# Nanobody substitutions against a phenylacetate pathway hotdog-fold thioesterase

Target, the phenylacetate pathway hotdog-fold thioesterase: MSPISDQERAERSSEAMLKDDHTTKGMGMSIDAVGPGRATLSMVVRKDHLNGHGSCHGGAIFTLADSAFAFACNSHNTITVAQHCSVTFLAPGREGDRLTATAREVTLAGRSGVYDVSVTRQDGVTIAEFRGLSRTVSGTHFEEPAA

Starting nanobody, numbered sequentially rather than by an antibody scheme: QVQLQESGGGLVQAGGSLRLSCAASGGTFILLAMAWFRQAPGKAREFAAGINGGGTQTDYEDSVKGRFTISRDNAKNTMYLQMNSLKPEDTAVYYCAAARVYPKGGIWREEDMDYWGKGTQVTVSS

Predicted starting complex, target first:
């Protein structure tokens, strides 16, 4: 059998991850694109995402970026976990805003990966920048076809 | 290979309703942005309605807004188009289409679709 493409690998890994991802689905996120080392997720800000000031909760923005990071770093079919994450909040999200998190792989070094995620509003404003440091662990999301 | 199959077309009187279905096989349905395009006699194929993979964002062409509702059931790998208050100008072949990428800004273009169904005829008589 022929090996699968890197794109197909990313898609099958993402399907496996999303199956029981109650947080990503429960917060109303959608995967808008996925590929090797990259993922784009979106979320419309709901009332249950708001903090006590009426803006999108920083934790909700963080969770959106973290989900995009997770799909990007797991796109190679090696089970990969977050080791360190940082976020800088640059502008508010409001109820009804469509937030888009775009994750890209910056560098892989052995079992470690570095990923950047930008979170943007529908009007193009960047509301957060996020960096994730990932670590591969044992296992795969699905069994690769034999080469 | 993703394959798309439409059903539910037919003849209906003006003011009536139809529900179109599009069953998908192959690929990963929840990762596909899905749309209905339609082609009226003598006209170009045009966007009618679209929905993202998670079903959380929908887009509509102005002439169908409020009358048509796009939806999807990701457990059944099926997209639907509920068409109410049908008019003779809604007569067209309706095509199911899918893309691996949800279109930027909610702007659906024929050339950005990766997979197409064969179409189903909808005829609205006066």
């Amino acid at each position: 059998m022929s090996p699968i493409s890197d794109q197909e690998r990313a898609e099958r890994s993402s399907e496996a991850m999303l199956k029981d991802d109650h947080t990503t689905k429960g917060m109303g996120m959608s995967i808008d694109a996925v590929g090797p080392g990259r993922a784009t997720l979106s979320m419309v800000v709901r009332k249950d995402h708001l903090n006590g000031h009426g803006s999108c909760h920083g934790g909700a923005i963080f969770t959106l970026a973290d989900s995009a990071f997770a799909f990007a770093c797991n796109s190679h079919n090696t089970i990969t976990v977050a080791q360190h994450c940082s976020v800088t909040f640059l502008a508010p999200g409001r109820e009804g805003d469509r937030l888009t998190a775009t994750a890209r792989e910056v560098t892989l070094a052995g079992r470690s990966g570095v990923y950047d995620v930008s979170v943007t509003r529908q009007d193009g404003v960047t509301i957060a920048e996020f960096r994730g440091l990932s670590r591969t662990v044992s296992g795969t999301h699905f069994e690769e076809p034999a080469a | 290979q993703v394959q798309l199959q439409e059903s539910g077309g037919g003849l209906v009187q003006a003011g009536g309703s139809l529900r179109l279905s599009c069953a998908a096989s192959g690929g990963t349905f929840i990762l596909l942005a899905m749309a209905w395009f339609r082609q009226a006699p003598g006209k170009a194929r045009e966007f009618a309605a679209g929905i993202n993979g998670g079903g959380t964002q929908t887009d509509y062409e102005d002439s169908v807004k409020g009358r048509f509702t796009i939806s999807r059931d990701n457990a059944k790998n099926t997209m639907y188009l509920q068409m109410n208050s049908l008019k003779p100008e809604d007569t067209a072949v309706y095509y199911c289409a899918a893309a691996r990428v949800y279109p930027k800004g909610g702007i659906w273009r024929e050339e950005d679709m990766d997979y197409w169904g064969k179409g189903t005829q909808v005829t609205v008589s006066s």

All structures and binding outcomes here are computed, not measured.

## Tyr102→Arg

Tyr102→Arg versus the incumbent, which for now is the starting design: a large advantage to the incumbent in predicted binding. Tyr102, in the nanobody's CDR3, forms a backbone-to-backbone hydrogen bond with the target's Asp32 and packs against Asp32 and Arg98, both on strands. The mutant cannot be placed reliably on the target. In this setting, a flexible cation may be a poor replacement for a ring beside Arg98.

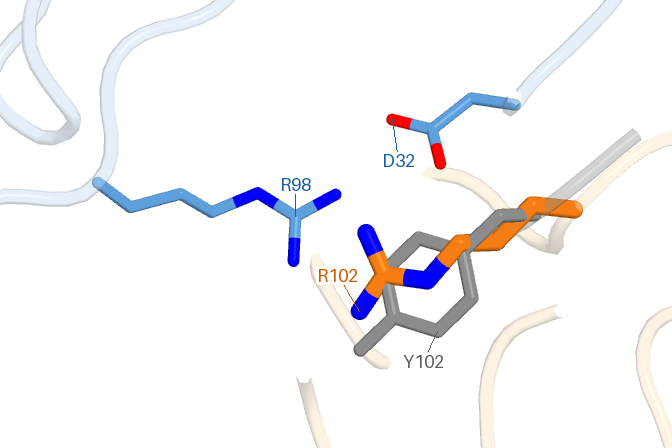
Tyr102→Arg with target Asp32 and Arg98; in close-ups the old side chain is gray, the new one orange and the target's residues blue. Only one of the repeated predictions is pictured each time, with dashes for its possible hydrogen bonds; the discussion ignores those that don't recur across predictions.

## Thr28→Ser, Ile30→Phe and Tyr102→Ala

Relative to the incumbent, these three substitutions make the nanobody a poorer predicted binder. In CDR1, Thr28 packs against and hydrogen-bonds to Glu15 on a target helix, whereas serine bonds to Glu11. Phe30 extends isoleucine's contact with target Leu18 to Ser14, Glu15 and Ile31.

Ala102 makes no lasting contact. Nanobody Leu31 gains target Val34, but CDR3 loses Arg100's salt bridge to Glu11 and Val101's packing on Ala33. The CDR3 losses may outweigh the CDR1 gains, though no single substitution can be blamed.

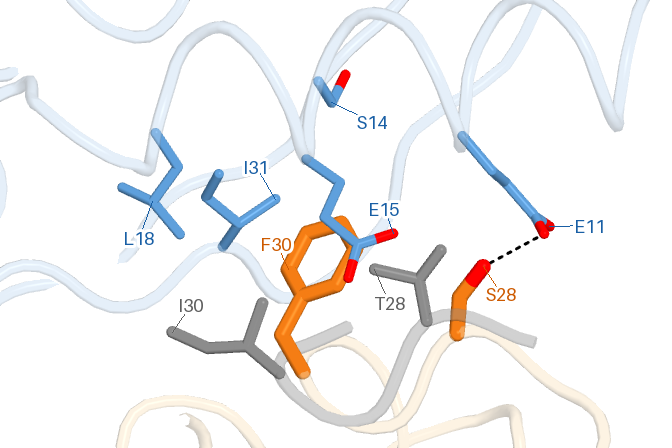
Ile30→Phe and Thr28→Ser with target Glu11, Ser14, Glu15, Leu18 and Ile31.

## Ile30→Met

With Ile30→Met, predicted binding stays about level with the incumbent's. Methionine rests against the target's Leu18 just as isoleucine does, suggesting that either aliphatic side chain can cover this hydrophobic spot. Ile30 stays.

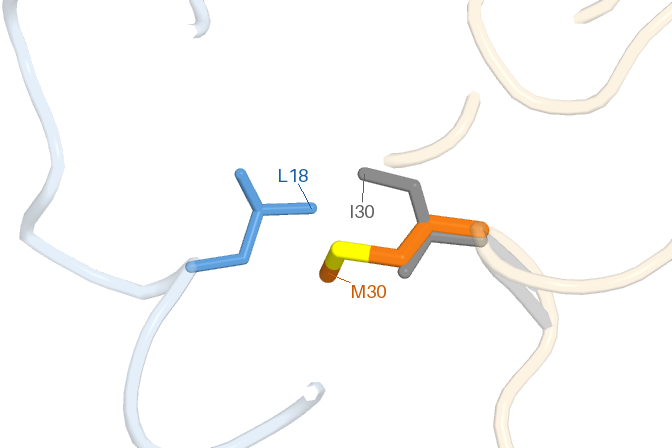
Ile30→Met with target Leu18.

## Leu31→Met

Leu31→Met against the incumbent: predicted binding favors the incumbent. This CDR1 leucine packs between the target's helical Glu11 and strand residue Ile31. Methionine meets Ser14, Glu15 and Val34 instead, and Thr56 in CDR2 leaves target Gly28. Branched leucine may fill the space between helix and strand better than a linear chain.

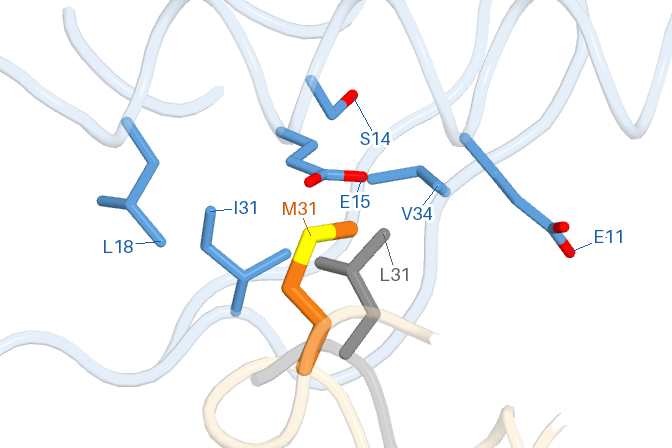
Leu31→Met with target Glu11, Ser14, Glu15, Leu18, Ile31 and Val34.

## Arg100→Trp

Compared with the incumbent, Arg100→Trp yields a much poorer predicted binder. Arginine in CDR3 forms a salt bridge with the target's Glu11, while the mutant has no dependable binding pose. Tryptophan both removes the charge and adds rigid bulk beside the acidic helix, and either could contribute.

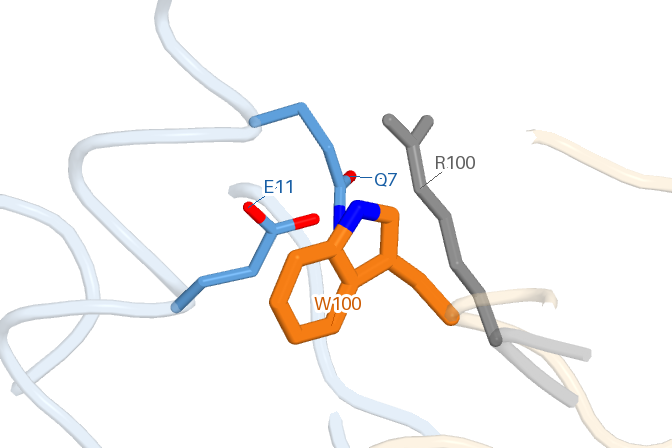
Arg100→Trp with target Gln7 and Glu11.

## Gly53→Lys, Gly54→Asp and Tyr102→Phe

With these three substitutions, predicted binding falls far below the incumbent's. In CDR2, Gly53 grazes the target's Ser30 and Gly54 makes a backbone hydrogen bond to it. The mutant has no trustworthy pose from which to read new contacts. Charged side chains could crowd this close approach, but their effect cannot be separated from that of removing Tyr102's hydroxyl.

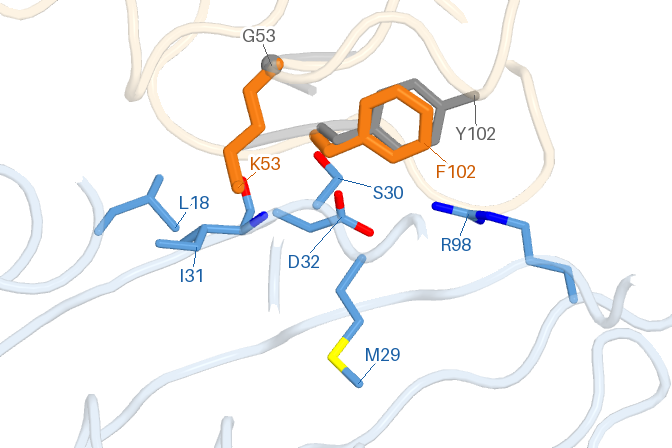
Gly53→Lys and Tyr102→Phe, laid onto the incumbent's pose, with target Leu18, Met29, Ser30, Ile31, Asp32 and Arg98.

## Tyr102→Trp

Tyr102→Trp versus the incumbent: the incumbent leads by a wide margin in predicted binding. Tryptophan keeps the backbone bond and packing with target Asp32 but loses Arg98. In CDR2, Gln57 gains target Val44 while Thr56 loses Gly28. Aromatic character alone is apparently insufficient, and the larger ring system may fit this site poorly.

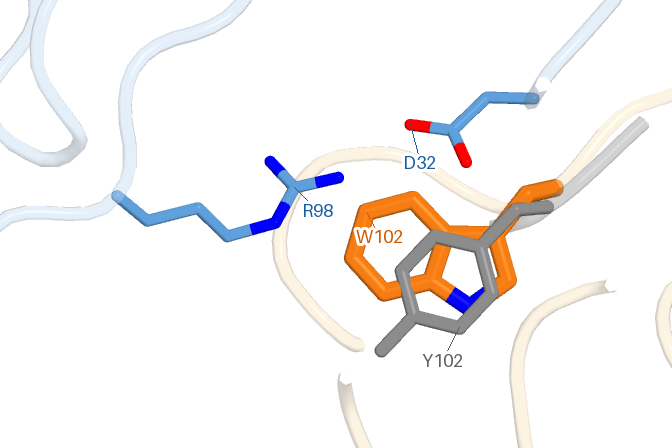
Tyr102→Trp with target Asp32 and Arg98.

## Ile30→Phe, Val101→Ile and Lys104→Pro

Relative to the incumbent, this trio makes a far weaker predicted binder. Phe30 touches target Glu15 as well as Leu18, but Ile101 only brushes Asp32 and Ala33, where valine packs against Ala33. Neither lysine nor proline at CDR3 position 104 holds a target contact.

Asn52 in CDR2 gains a hydrogen bond to target Ser30, and Arg100 loses its salt bridge. A disturbed CDR3 is a plausible cause, although the substitutions are not tested separately.

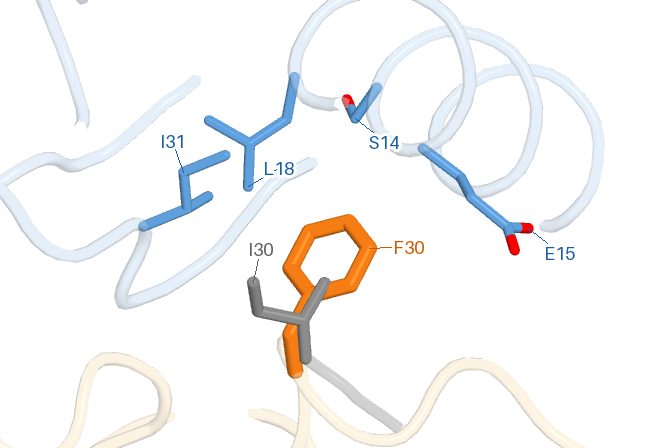
Ile30→Phe with target Ser14, Glu15, Leu18 and Ile31.

## Thr28→Val

With Thr28→Val, predicted binding improves on the incumbent's. Valine resembles threonine in shape but carries a methyl in place of the hydroxyl. It gives up the hydrogen bond to target Glu15 and packs against both Glu11 and Glu15, probably along their nonpolar stems.

The gain comes even though Arg100's salt bridge to Glu11 disappears, so that pairing seems dispensable here. The Val28 mutant becomes the incumbent.

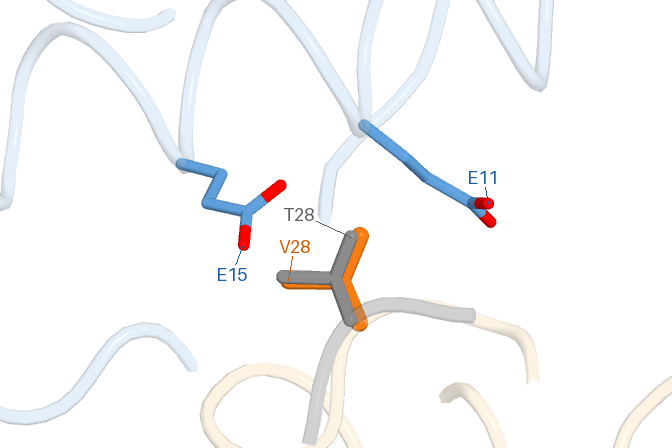
Thr28→Val with target Glu11 and Glu15.

## Val101→Pro

Val101→Pro against the incumbent: predicted binding strongly favors the incumbent. Valine packs on the target's Ala33, whereas proline only skims Asp32 and Ala33. Arg100 recovers its salt bridge to Glu11, but that does not compensate. Proline restricts the backbone and may hold CDR3 in a shape unsuited to this pose.

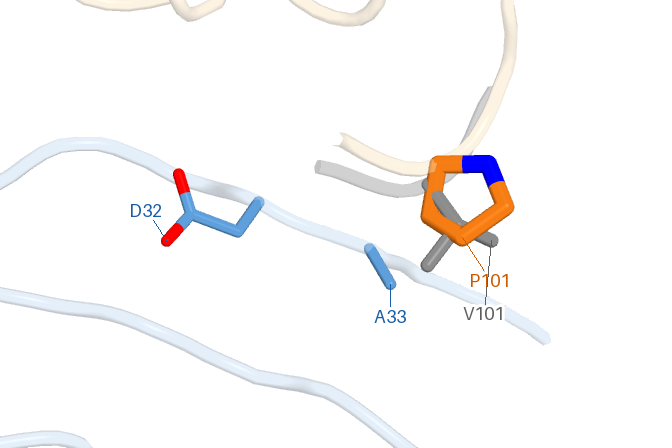
Val101→Pro with target Asp32 and Ala33.

## Tyr102→Arg with Val28 in place

Compared with the incumbent, Tyr102→Arg gives a much poorer predicted binder. Tyrosine's backbone bond to target Asp32 and its packing on Asp32 and Arg98 again give way to an uncertain pose. Val28 does not rescue the substitution.

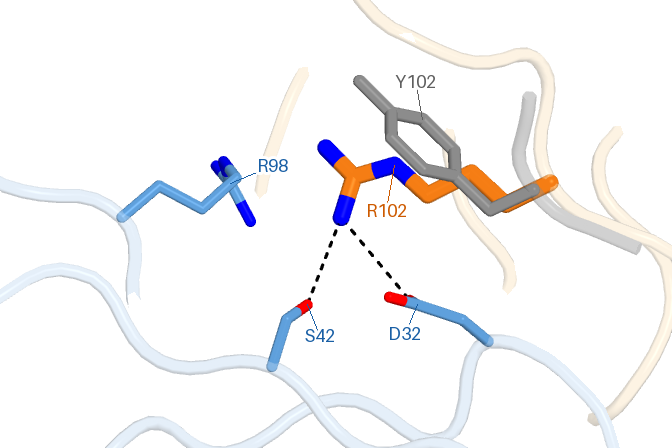
Tyr102→Arg with target Asp32, Ser42 and Arg98.

## Thr56→Tyr

With Thr56→Tyr, predicted binding deteriorates sharply from the incumbent's. Threonine in CDR2 packs on Gly28 in a target loop. Tyrosine reaches across the strands to Ser30, Ser42, Met43, Val44 and Arg98, hydrogen-bonding to Ser42 and to the backbone of Ser42 and Met43. Arg100's salt bridge also returns.

These contacts do not explain the loss, and they show that a fuller interface need not be predicted to bind better.

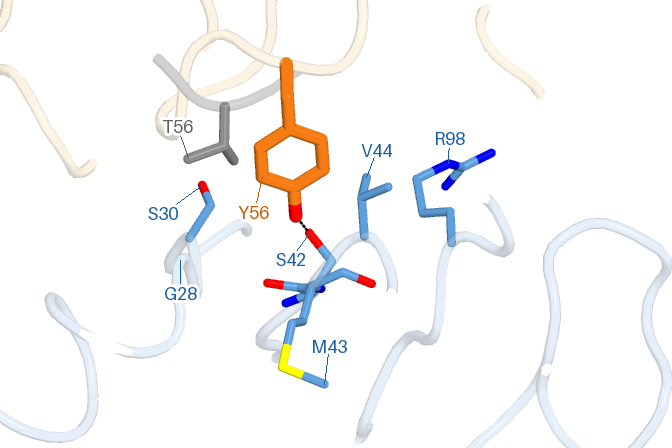
Thr56→Tyr with target Gly28, Ser30, Ser42, Met43, Val44 and Arg98.

## Gly53→Arg

Gly53→Arg versus the incumbent: a large advantage to the incumbent in predicted binding. Glycine lies just within reach of target Ser30, and arginine leaves the nanobody without a credible pose. As with the earlier mutant carrying Lys53, there may be no room for a long cationic side chain, or the loop may need glycine's backbone freedom.

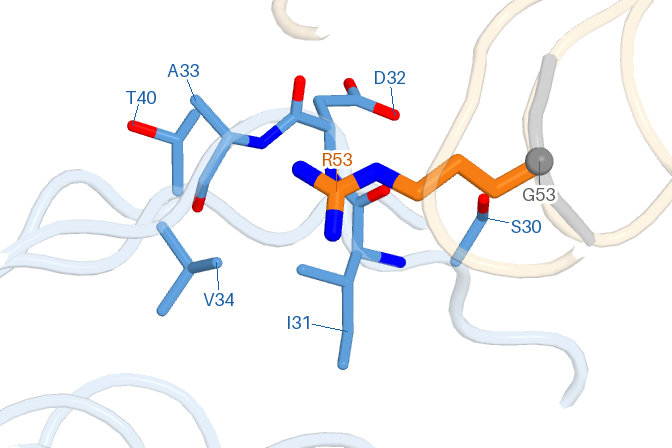
Gly53→Arg, laid onto the incumbent's pose, with target Ser30, Ile31, Asp32, Ala33, Val34 and Thr40.

## Tyr102→Phe

Relative to the incumbent, Tyr102→Phe makes the nanobody a better predicted binder. Phenylalanine preserves the backbone bond to target Asp32 and the packing on Asp32 and Arg98, while nanobody Gln57 gains contact with Val44. The ring appears to do the useful work, and dropping the hydroxyl may spare the cost of burying a polar group.

This also points toward the glycine substitutions as the trouble in the earlier mutant containing Phe102. The incumbent now carries Val28 and Phe102.

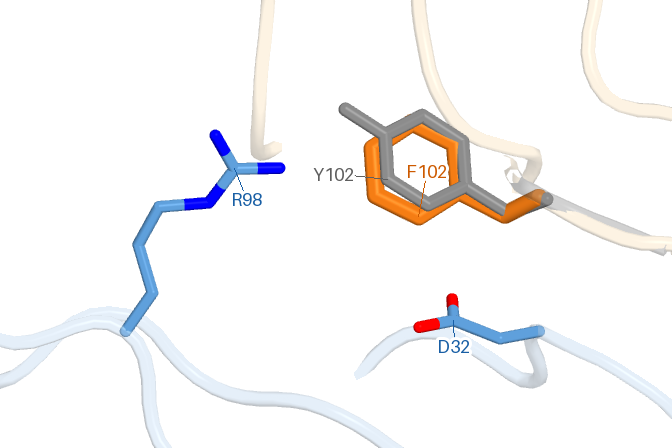
Tyr102→Phe with target Asp32 and Arg98.

## Val101→Pro with Val28 and Phe102 in place

With Val101→Pro, predicted binding drops far below the incumbent's. Valine's packing on target Ala33 is replaced by no reliable pose at all. Next to either tyrosine or phenylalanine, proline seems to interfere with the way CDR3 meets the strand.

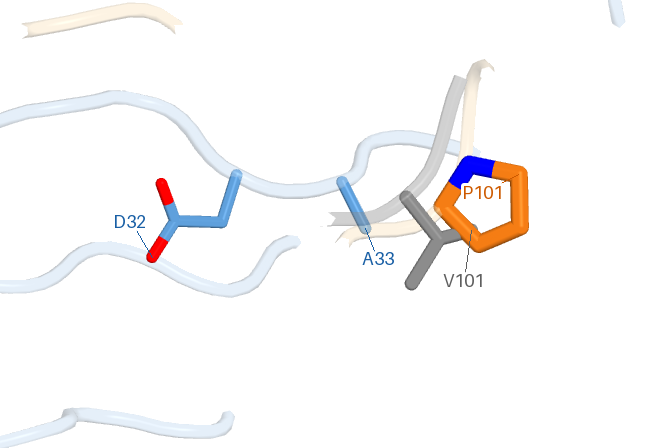
Val101→Pro with target Asp32 and Ala33.

## Asn52→Tyr

Asn52→Tyr against the incumbent: the incumbent is far ahead in predicted binding. This CDR2 asparagine makes only glancing contact with the target's Ser30, Asp32 and Ser42, and the mutant's placement is unresolved. Light contact need not mean spare room, and a large ring may push CDR2 off the strands.

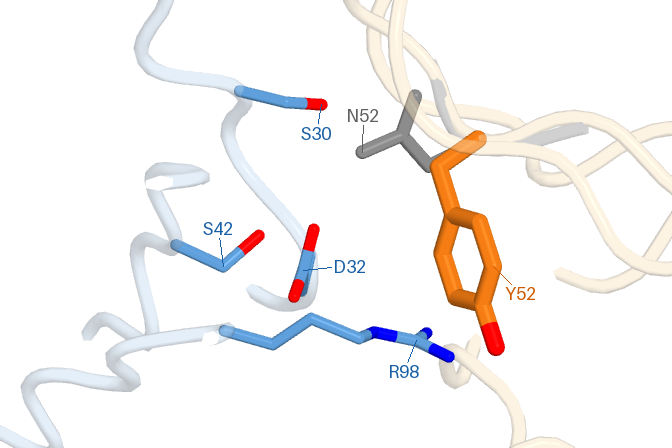
Asn52→Tyr, laid onto the incumbent's pose, with target Ser30, Asp32, Ser42 and Arg98.

## Gln57→Arg, Val101→Pro and Phe102→Arg

Compared with the incumbent, these three substitutions produce a better predicted binder. The pose shifts. Gln57 hydrogen-bonds to target Ser42 and Arg98 and packs on Val44 and Arg98; arginine keeps only the Arg98 packing, bringing like charges close together.

Pro101 packs on target Ala33 and adds a backbone-to-backbone hydrogen bond with Val34. Arg102 abandons Asp32 and Arg98 to lie against the helical Gln7. In CDR1, Ile30 gains target Lys25, and Leu31 trades Glu11 and Ser14 for Glu15 and Leu18. Thr56 leaves Gly28.

Proline at 101 and arginine at 102 each lower predicted binding when introduced alone, so their value appears to depend on context. Perhaps proline redirects the loop so that arginine avoids target Arg98, but no mutant isolates that pair from Arg57. All three are carried forward.

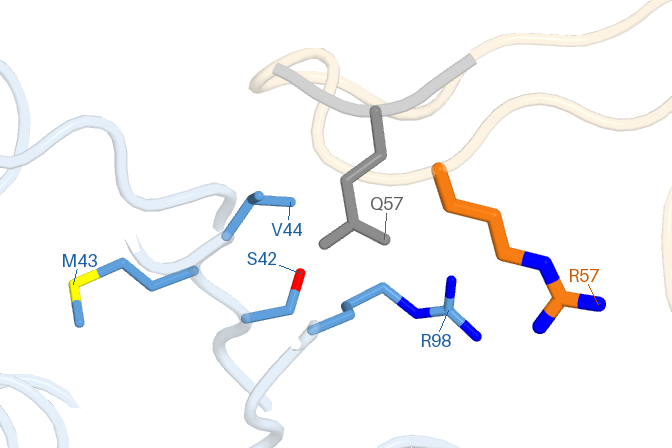
Gln57→Arg with target Ser42, Met43, Val44 and Arg98.

## Pro101→Trp

With Pro101→Trp, predicted binding declines steeply from the incumbent's. Proline packs on target Ala33 and bonds through its backbone to Val34, whereas the mutant finds no convincing pose. Tryptophan is probably too bulky for this close approach, and it also removes proline's restraint on the loop.

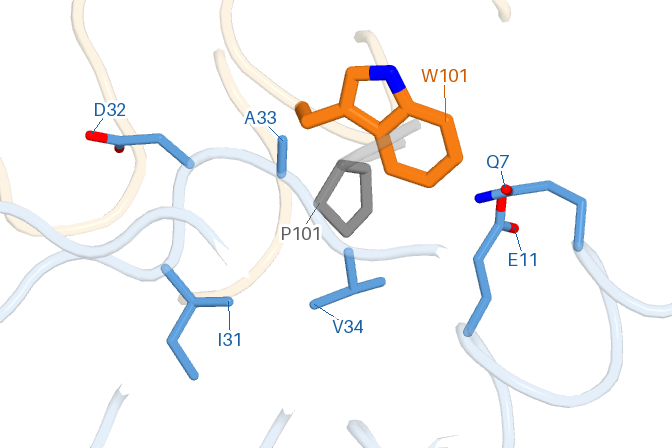
Pro101→Trp, laid onto the incumbent's pose, with target Gln7, Glu11, Ile31, Asp32, Ala33 and Val34.

## The resulting design

The best design overall carries Thr28→Val, Gln57→Arg, Val101→Pro and Tyr102→Arg, the last by way of phenylalanine. It is predicted to bind far better than the starting nanobody, and its interface is modelled with confidence.

Final nanobody: QVQLQESGGGLVQAGGSLRLSCAASGGVFILLAMAWFRQAPGKAREFAAGINGGGTRTDYEDSVKGRFTISRDNAKNTMYLQMNSLKPEDTAVYYCAAARPRPKGGIWREEDMDYWGKGTQVTVSS

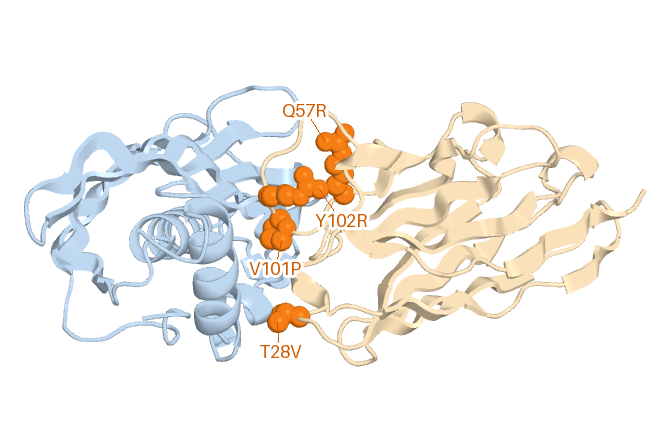
The whole final complex, with the target pale blue, the nanobody pale orange and side chains that differ from the start as orange spheres.

## What this target wants from a binder

On the target's helical surface, the predictions favor aliphatic CDR1 residues: Val28 against Glu15, isoleucine or methionine at 30 against Leu18, and Leu31 reaching Glu15, Leu18 and the strand's Ile31. Nanobody Arg100 suits the acidic Glu11 and forms its salt bridge in the final design, although predicted binding can improve without that bridge.

Along the strands, they favor a compact CDR2. In the final pose, Asn52 hydrogen-bonds to target Ser30 and Asp32, the backbones of Gly53 and Gly54 bond to Ser30, and Thr56 packs on Ser30, Ser42, Met43 and Val44 while bonding to Ser42.

For CDR3, they support two arrangements. One pairs Val101 on target Ala33 with Phe102 on Asp32 and Arg98. The preferred one sets Pro101 against Ala33 and Val34 and Arg102 against Gln7, accompanied by Arg57, whose own contribution is unknown.

The predictions disfavor tyrosine at nanobody positions 52 and 56, long cationic side chains at 53, methionine at 31, tryptophan at 100, 101 or 102, and either Pro101 or Arg102 introduced alone.